# Recognizing an ArsR family regulator with a nanobody

A protein surface that mixes aromatic and aliphatic side chains with charged ones poses a problem of balance: a binder has to cover the nonpolar groups while leaving the polar ones either a partner or access to water. The target here, an ArsR family transcriptional regulator from Natronomonas, presents such a surface where its helices meet a pair of strands and their connecting loop.

Target sequence: MPDETELTEGDAGEPRWDEGALDAVSSPDALFRALANRTRRRVLGYLLEREDATFEELIDILTGWVASEGVVVGPDERRQLEIRLYHHHLPLLADSGLVAYDREEMEIRLETVPDAVADLIRFSTRIEQPPESE

Starting nanobody: QVQLVESGGGLVQPGGSLRLSCVDSRSTGRSAIHNWYRQAPGKERELVAALLLLGSTTYADSVKGRFTISRDNAKNTVYLQMRDLKPEDTAVYYCNLEPFLSREDSPWGQGTQVTVSS

Backbone model:
């Protein structure tokens, strides 16, 4: 059983970050499941660079990404991205141990992950770029 | 404890309009999804409208184009404006809120009755 490593334990008034950090990646299968989607790869790549982002920031970058592929993003398309990110992608990433939330600030943070996991996220983003730009 | 109070229901003729109100006593409303549900006699409670975190809205097909959900942040109140009401809209209407990425919704309020008489 891996050591129960904790970044922080039980500070008064703390946001809900610490439980995710303790169990960053739940399993190899969960990690590959998380990476098996282009939206989740984009979100994870962004969080590697920024450490955290608000929900609105993530929607903005995803909107920009979809627009860069030549798709017109109107209110309906933005709403669909919001629904999918909120109801499907973020819960899956959190259940995989890759992200945590601050509910009051509506922020998402990348968990502390082993270097190998961070490298895999970077590689997955790099592999995807040529097909996305085409 | 979240306390949501619905109001604005009543008896109305087909084709009429009502505006339902949901007073949210907490200041966290902007970090939550606000929902309106309804429950008709003999039916399960169903989602009617939602105001999403970033201001987008969704509607059940049966009310799309007739109902509008909105929020007045100054009053901590969410509205459901209902127009062109039909007998099948008769139900008890409930609001609730879903905090950001919470797995649990707020407790249900008492609801407000809307009756569309033919």
């Amino acid at each position: 059983m891996p050591d129960e490593t904790e970044l922080t334990e039980g500070d008064a008034g703390e946001p809900r970050w610490d439980e995710g950090a303790l169990d960053a990646v739940s399993s190899p299968d969960a990690l590959f499941r998380a990476l098996a989607n282009r939206t989740r790869r984009r979100v994870l790549g962004y969080l590697l660079e920024r450490e955290d982002a608000t929900f609105e920031e993530l929607i903005d970058i995803l909107t920009g990404w979809v627009a860069s592929e030549g798709v017109v993003v109107g209110p309906d398309e933005r709403r669909q991205l919001e629904i999918r990110l909120y109801h499907h992608h973020l819960p899956l990433l959190a259940d995989s141990g890759l992200v945590a939330y601050d509910r009051e600030e509506m922020e998402i943070r990348l968990e502390t992950v082993p270097d190998a996991v961070a490298d895999l996220i970077r590689f997955s983003t790099r592999i995807e770029q040529p097909p996305e730009s085409e | 404890q979240v306390q949501l109070v619905e109001s604005g229901g009543g008896l109305v003729q087909p084709g009429g309009s009502l505006r339902l109100s949901c007073v949210d006593s907490r200041s966290t409303g902007r970090s939550a999804i606000h929902n309106w549900y309804r429950q008709a006699p003999g039916k399960e409670r169903e989602l009617v409208a939602a105001l999403l975190l970033l201001g987008s809205t969704t509607y059940a097909d049966s009310v799309k184009g007739r109902f509008t959900i909105s929020r007045d942040n100054a009053k901590n109140t969410v509205y459901l404006q209902m127009r062109d009401l039909k007998p099948e809209d008769t139900a008890v209407y409930y609001c609730n809120l879903e905090p950001f990425l919470s797995r649990e919704d707020s407790p249900w309020g008492q609801g407000t009755q809307v009756t569309v008489s033919s």

All structures and outcomes below are computational predictions, not measured results. Residues are numbered sequentially along each chain, without an antibody numbering scheme. Each trial modifies the working design, the best one found up to that point.

## The target's loop and the neighboring nonpolar surface

Trial 1 makes the substitution S31N in CDR1, where serine rests against target Met106. The calculation favors it, and it enters the working design. Asn31 keeps that contact and adds hydrogen bonds to the backbone of target Arg103 and Glu104. The longer amide probably reaches loop atoms that the hydroxyl cannot, outweighing the loss of some CDR3 contacts with target Tyr86 and Arg103.

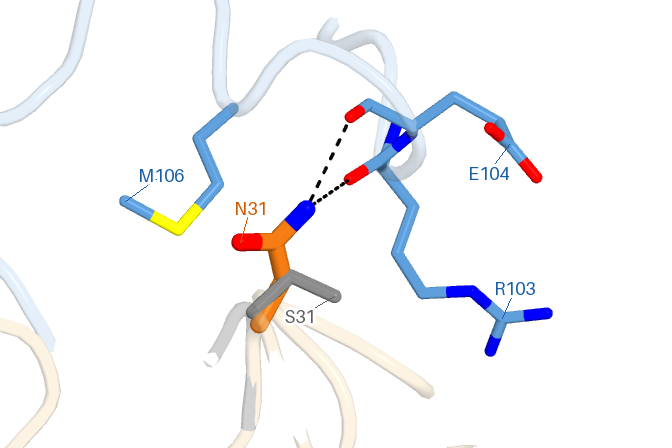
S31N is shown with the old side chain in gray, the new one in orange, and target Arg103, Glu104 and Met106 in blue. The close-ups each come from a single predicted structure, whose polar contacts are dashed; the text goes by what most predictions agree on, which may be fewer bonds.

Trial 2, L53V/L101M, replaces two leucines. Leu53 in CDR2 lies against target Phe55 and Tyr86, while Leu101 in CDR3 touches target Tyr86, Leu90 and Tyr101 and makes a backbone hydrogen bond to Tyr86. The pair is favored and carried forward. Val53 adds target Met106 to its neighbors, and Met101 leaves Tyr86, touches target Pro91 and forms a backbone hydrogen bond with target Arg103. Both positions stay nonpolar, so a better fit is the likely reason, though neither substitution can be credited alone.

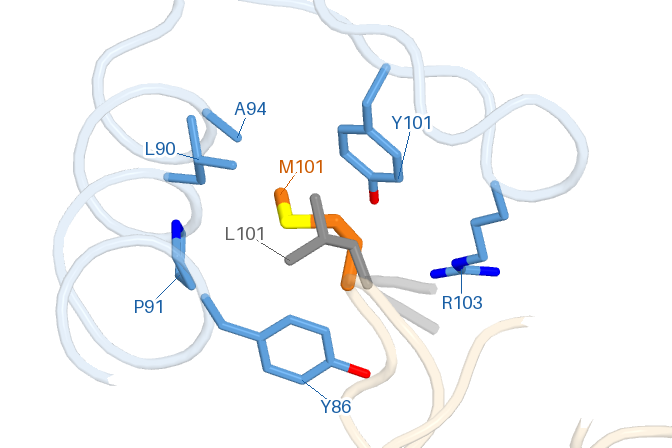
L101M is shown with target Tyr86, Leu90, Pro91, Tyr101 and Arg103.

## Around target Tyr86

In trial 3, A32S/P99I alters two binder residues that only graze target Tyr86. The calculation strongly disfavors the pair. Ser32 has no lasting contact, Ile99 remains marginal, and binder Thr58 loses target Arg79, although binder Arg30 gains a hydrogen bond to the backbone of target Glu104. These small shifts do not readily explain so large a penalty.

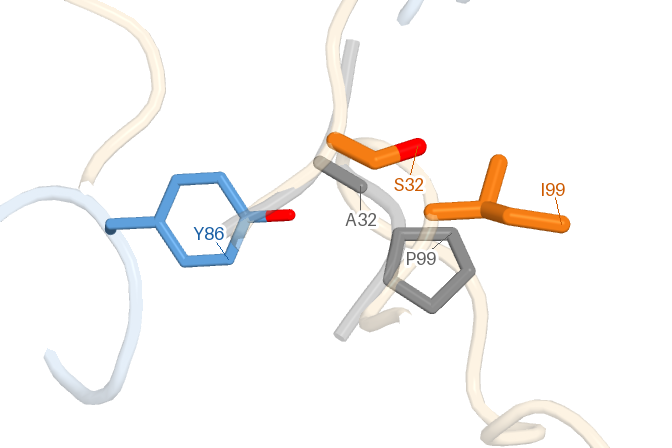
A32S/P99I is shown beside target Tyr86.

Trial 4 makes P99I alone, at the same light contact with Tyr86. It too is strongly disfavored, and no reliable arrangement of the complex emerges. Proline restricts backbone rotation, so Pro99 may help shape CDR3 and present its neighbors, Phe100 and Met101, to the target.

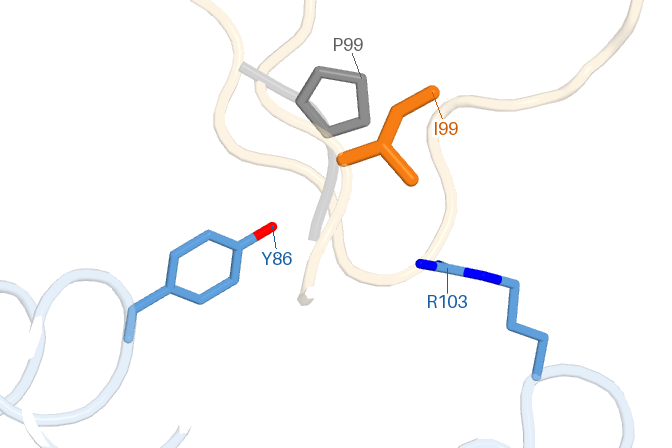
P99I is shown with target Tyr86 and Arg103.

Trial 5 introduces V53T, where valine sits among target Phe55, Tyr86 and Met106. This is heavily disfavored. Thr53 retains only Met106, and binder Asn31 loses its hydrogen bond to target Arg103. Because threonine has nearly the shape of valine, polarity is the likely cause: a hydroxyl is costly to remove from water and gains little beside aromatic rings.

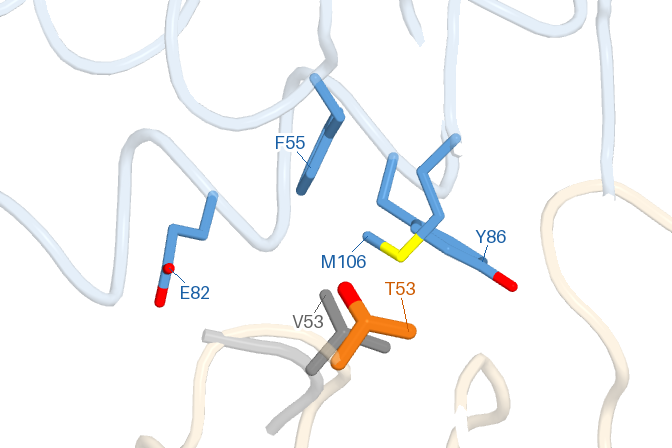
V53T is shown among target Phe55, Glu82, Tyr86 and Met106.

## The charged and nonpolar faces of the helices

Trial 6 combines T58D/P99I/R103K. Binder Thr58 leans on target Arg79, Pro99 brushes target Tyr86, and the binder's own Arg103 has no regular partner. The combination is disfavored. Asp58 forms a salt bridge with Arg79, and Lys103 forms another with target Asp95. These ion pairs may soften the cost of losing the proline, but they do not repay it.

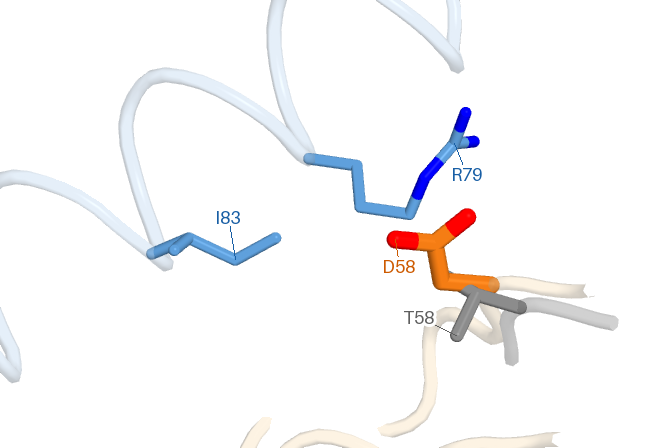
T58D is shown with target Arg79 and Ile83.

Trial 7, T58I/E98K, replaces the threonine on target Arg79 and a glutamate that hydrogen-bonds to target His87 and, through the backbone, to Tyr86. The calculation disfavors it by a wide margin. Ile58 touches target Arg79 and Ile83. Lys98 keeps the backbone bond and lies against Tyr86 and His87, but the bond to histidine disappears, as does that between binder Met101 and target Arg103. The charge reversal may unsettle CDR3, although its effect cannot be separated from that of Ile58.

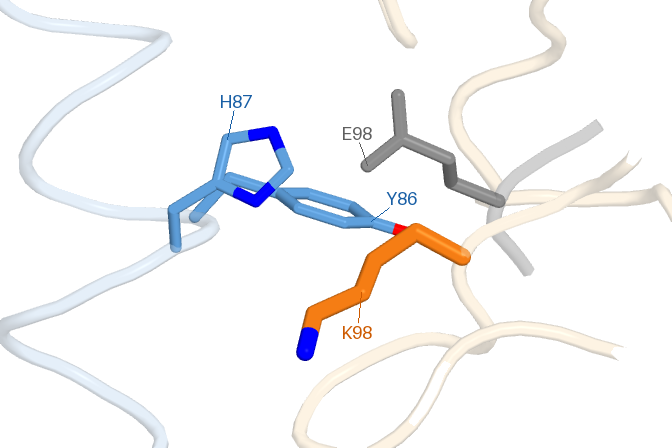
E98K is shown beside target Tyr86 and His87.

In trial 8, A32S/T58D/P99I changes the two residues that skim target Tyr86 and the threonine on target Arg79. The variant is strongly disfavored. Asp58 now touches Arg79 without a salt bridge, binder Leu52 loses target Ile83, and binder Ser56 loses its hydrogen bond to target Glu82. Given trial 4, removal of the proline could account for the result.

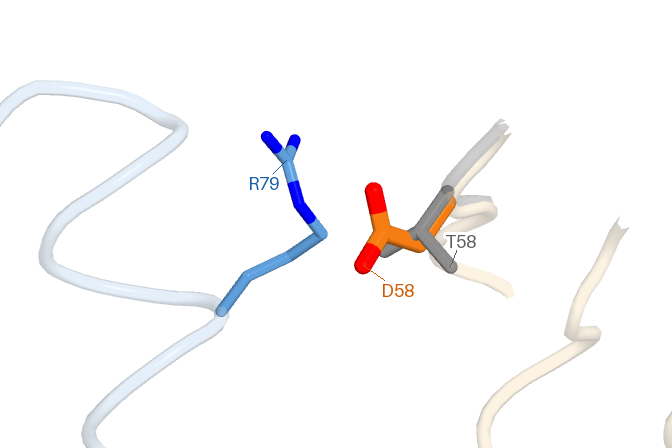
T58D is shown next to target Arg79.

Trial 9 makes V53D/S56K, replacing the valine among target Phe55, Tyr86 and Met106 and the serine bonded to target Glu82. The calculation strongly disfavors it and cannot place the nanobody with confidence. There are thus no new contacts to interpret, but a carboxylate would be expected to fare badly where even threonine is penalized. Lys56 may add a cost of its own.

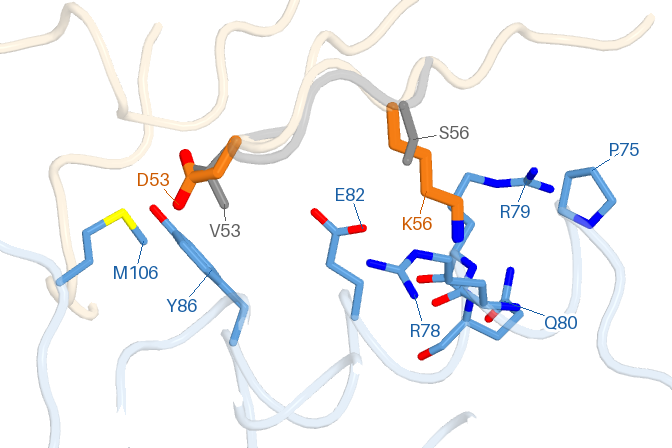
V53D/S56K is overlaid on the working design's pose, with target Arg79, Glu82, Tyr86 and Met106.

Trial 10, V53F/M101F, puts aromatic rings in place of that same valine and of the methionine lying on target Leu90, Pro91 and Tyr101. It is sharply disfavored. Both rings keep their predecessors' nonpolar partners, and Phe101 also engages target Tyr86, but binder positions 100 and 101 lose their backbone hydrogen bonds to target Arg103. The extra bulk plausibly shifts CDR3 away from the target's loop.

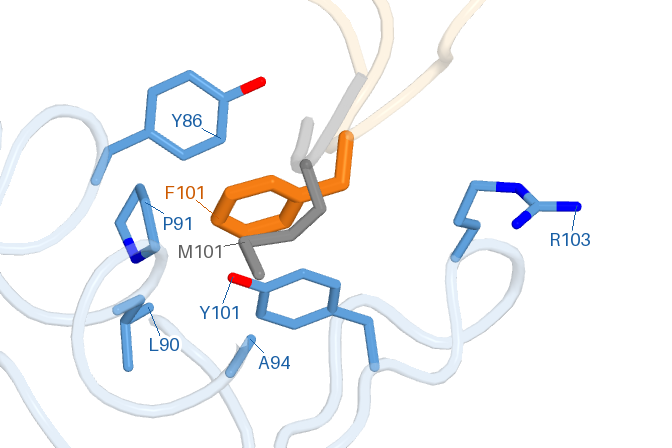
M101F is shown with target Tyr86, Leu90, Pro91, Tyr101 and Arg103.

## The rim and the CDR1 and CDR3 contacts

Trial 11 combines A32S/T58D/D105P. Binder Ala32 grazes target Tyr86, Thr58 rests on target Arg79, and Asp105 makes no persistent contact. The calculation favors this set, which becomes the working design. Ser32 and Asp58 touch the target only lightly and Pro105 has no stable partner, so contacts do not explain the gain. Proline might stiffen CDR3, but no trial isolates it.

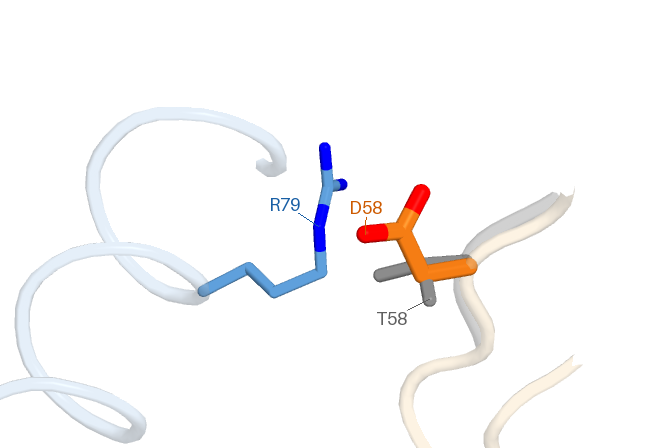
T58D is shown with target Arg79.

In trial 12, P99I/R103K replaces the proline near target Tyr86 and binder Arg103, which now forms a salt bridge with target Asp95. The pair is strongly disfavored. Lys103 lacks the bridge, Ile99 makes only glancing contacts, binder Ile33 loses its backbone hydrogen bond to Tyr86, and binder Phe100 parts from target Ile108. Such scattered losses fit a structural role for Pro99.

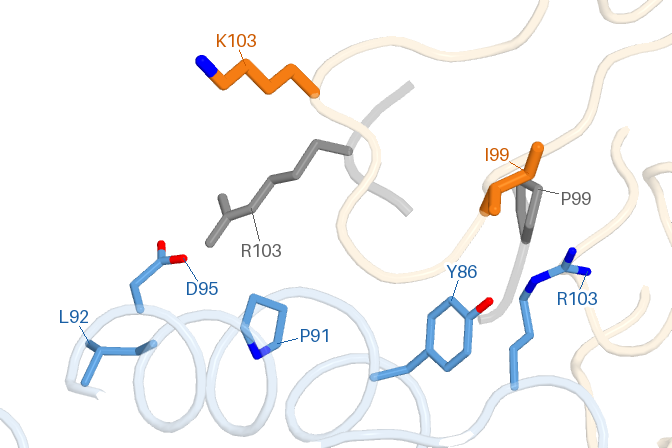
P99I/R103K is shown with target Tyr86, Pro91, Leu92, Asp95 and Arg103.

Trial 13 makes N31S/M101F. Asn31 bonds to the target's loop backbone, while Met101 covers target Leu90, Pro91 and Tyr101 and has a backbone bond to target Arg103. The calculation heavily disfavors the change. Ser31 gains a backbone bond to target Tyr86, and Phe101 reaches target Ala94, Val99 and Ile108, yet both lose their hydrogen bonds to the loop. Wider nonpolar contact apparently fails to replace those bonds.

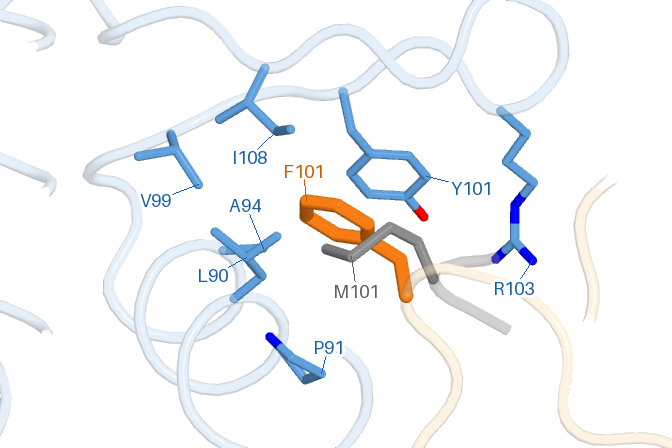
M101F is shown among target Leu90, Ala94, Val99, Tyr101 and Ile108.

Trial 14 tests R103K alone, at the binder's salt bridge to target Asp95. The calculation is essentially indifferent, and the working design keeps arginine. Lys103 holds no steady contact, which suggests that this bridge contributes little and that the penalty in trial 12 comes mainly from P99I.

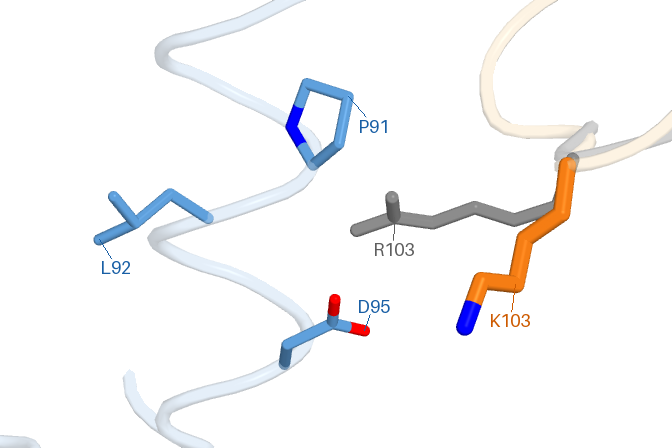
R103K is shown near target Pro91, Leu92 and Asp95.

Trial 15 introduces N31G/I33R/S56F. Asn31 bonds to the target's loop, Ile33 lies against target Tyr86 and His87, and Ser56 now rests on target Arg79. The set is strongly disfavored and yields no dependable model of the complex. The missing amide, the new charge and the added bulk could each contribute.

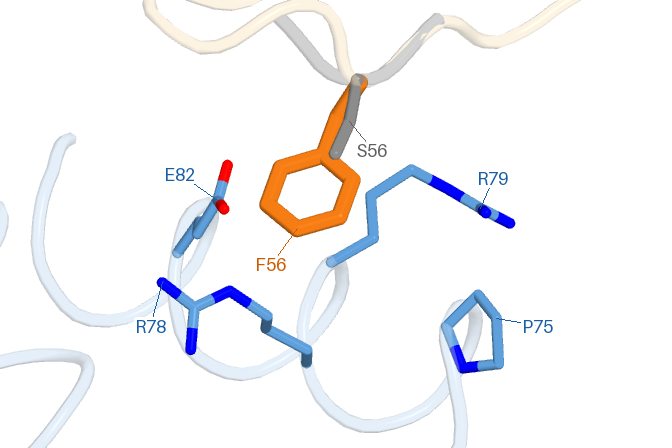
S56F is overlaid on the working design's pose, with target Pro75, Arg78, Arg79 and Glu82.

Trial 16, H34N/P99I/R103K, changes a histidine with no regular target contact, the proline near target Tyr86 and the arginine paired with target Asp95. The calculation disfavors it strongly. Asn34 finds no partner, Ile99 still only brushes Tyr86, and Lys103 keeps the salt bridge. The contacts offer no explanation, leaving loss of the proline as the likeliest cause.

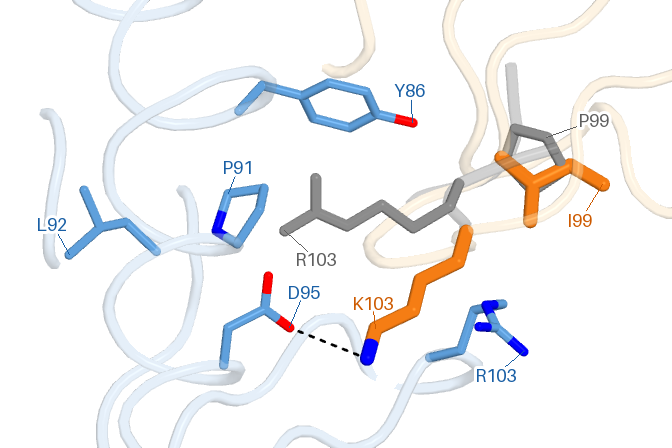
P99I and R103K are shown with target Tyr86, Asp95 and Arg103.

## The interface as a whole

The best design is that of trial 11, carrying S31N/A32S/L53V/T58D/L101M/D105P. It is strongly favored over the starting nanobody, and its interface is predicted with confidence.

Final sequence: QVQLVESGGGLVQPGGSLRLSCVDSRSTGRNSIHNWYRQAPGKERELVAALLVLGSTDYADSVKGRFTISRDNAKNTVYLQMRDLKPEDTAVYYCNLEPFMSREPSPWGQGTQVTVSS

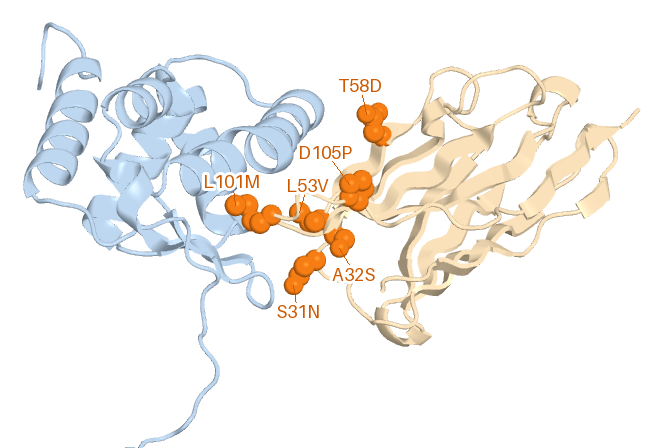
The final complex is shown with the target in pale blue, the binder in pale orange and the side chains that differ from the start as orange spheres.

The predictions favor a nonpolar center edged by hydrogen bonds to the target's loop. Binder Phe100 spans target Phe55, Tyr86, Leu90, Met106 and Ile108, while binder Ile33, Leu52 and Leu54 cover the helices, although none of these four is tested alone. Position 53 suits a compact aliphatic side chain such as valine, and position 101 a flexible one such as methionine. Asparagine at 31, together with backbone bonds at 100 and 101, holds the loop at target Arg103 and Glu104.

Pro99 is best retained despite its slight contact, since every variant with isoleucine there is disfavored. The predictions also argue against polarity at 53 and, from combined substitutions only, against phenylalanine at 53 or 101 and lysine at 98. Salt bridges at the rim appear secondary, and they do not rescue any design that has lost Pro99.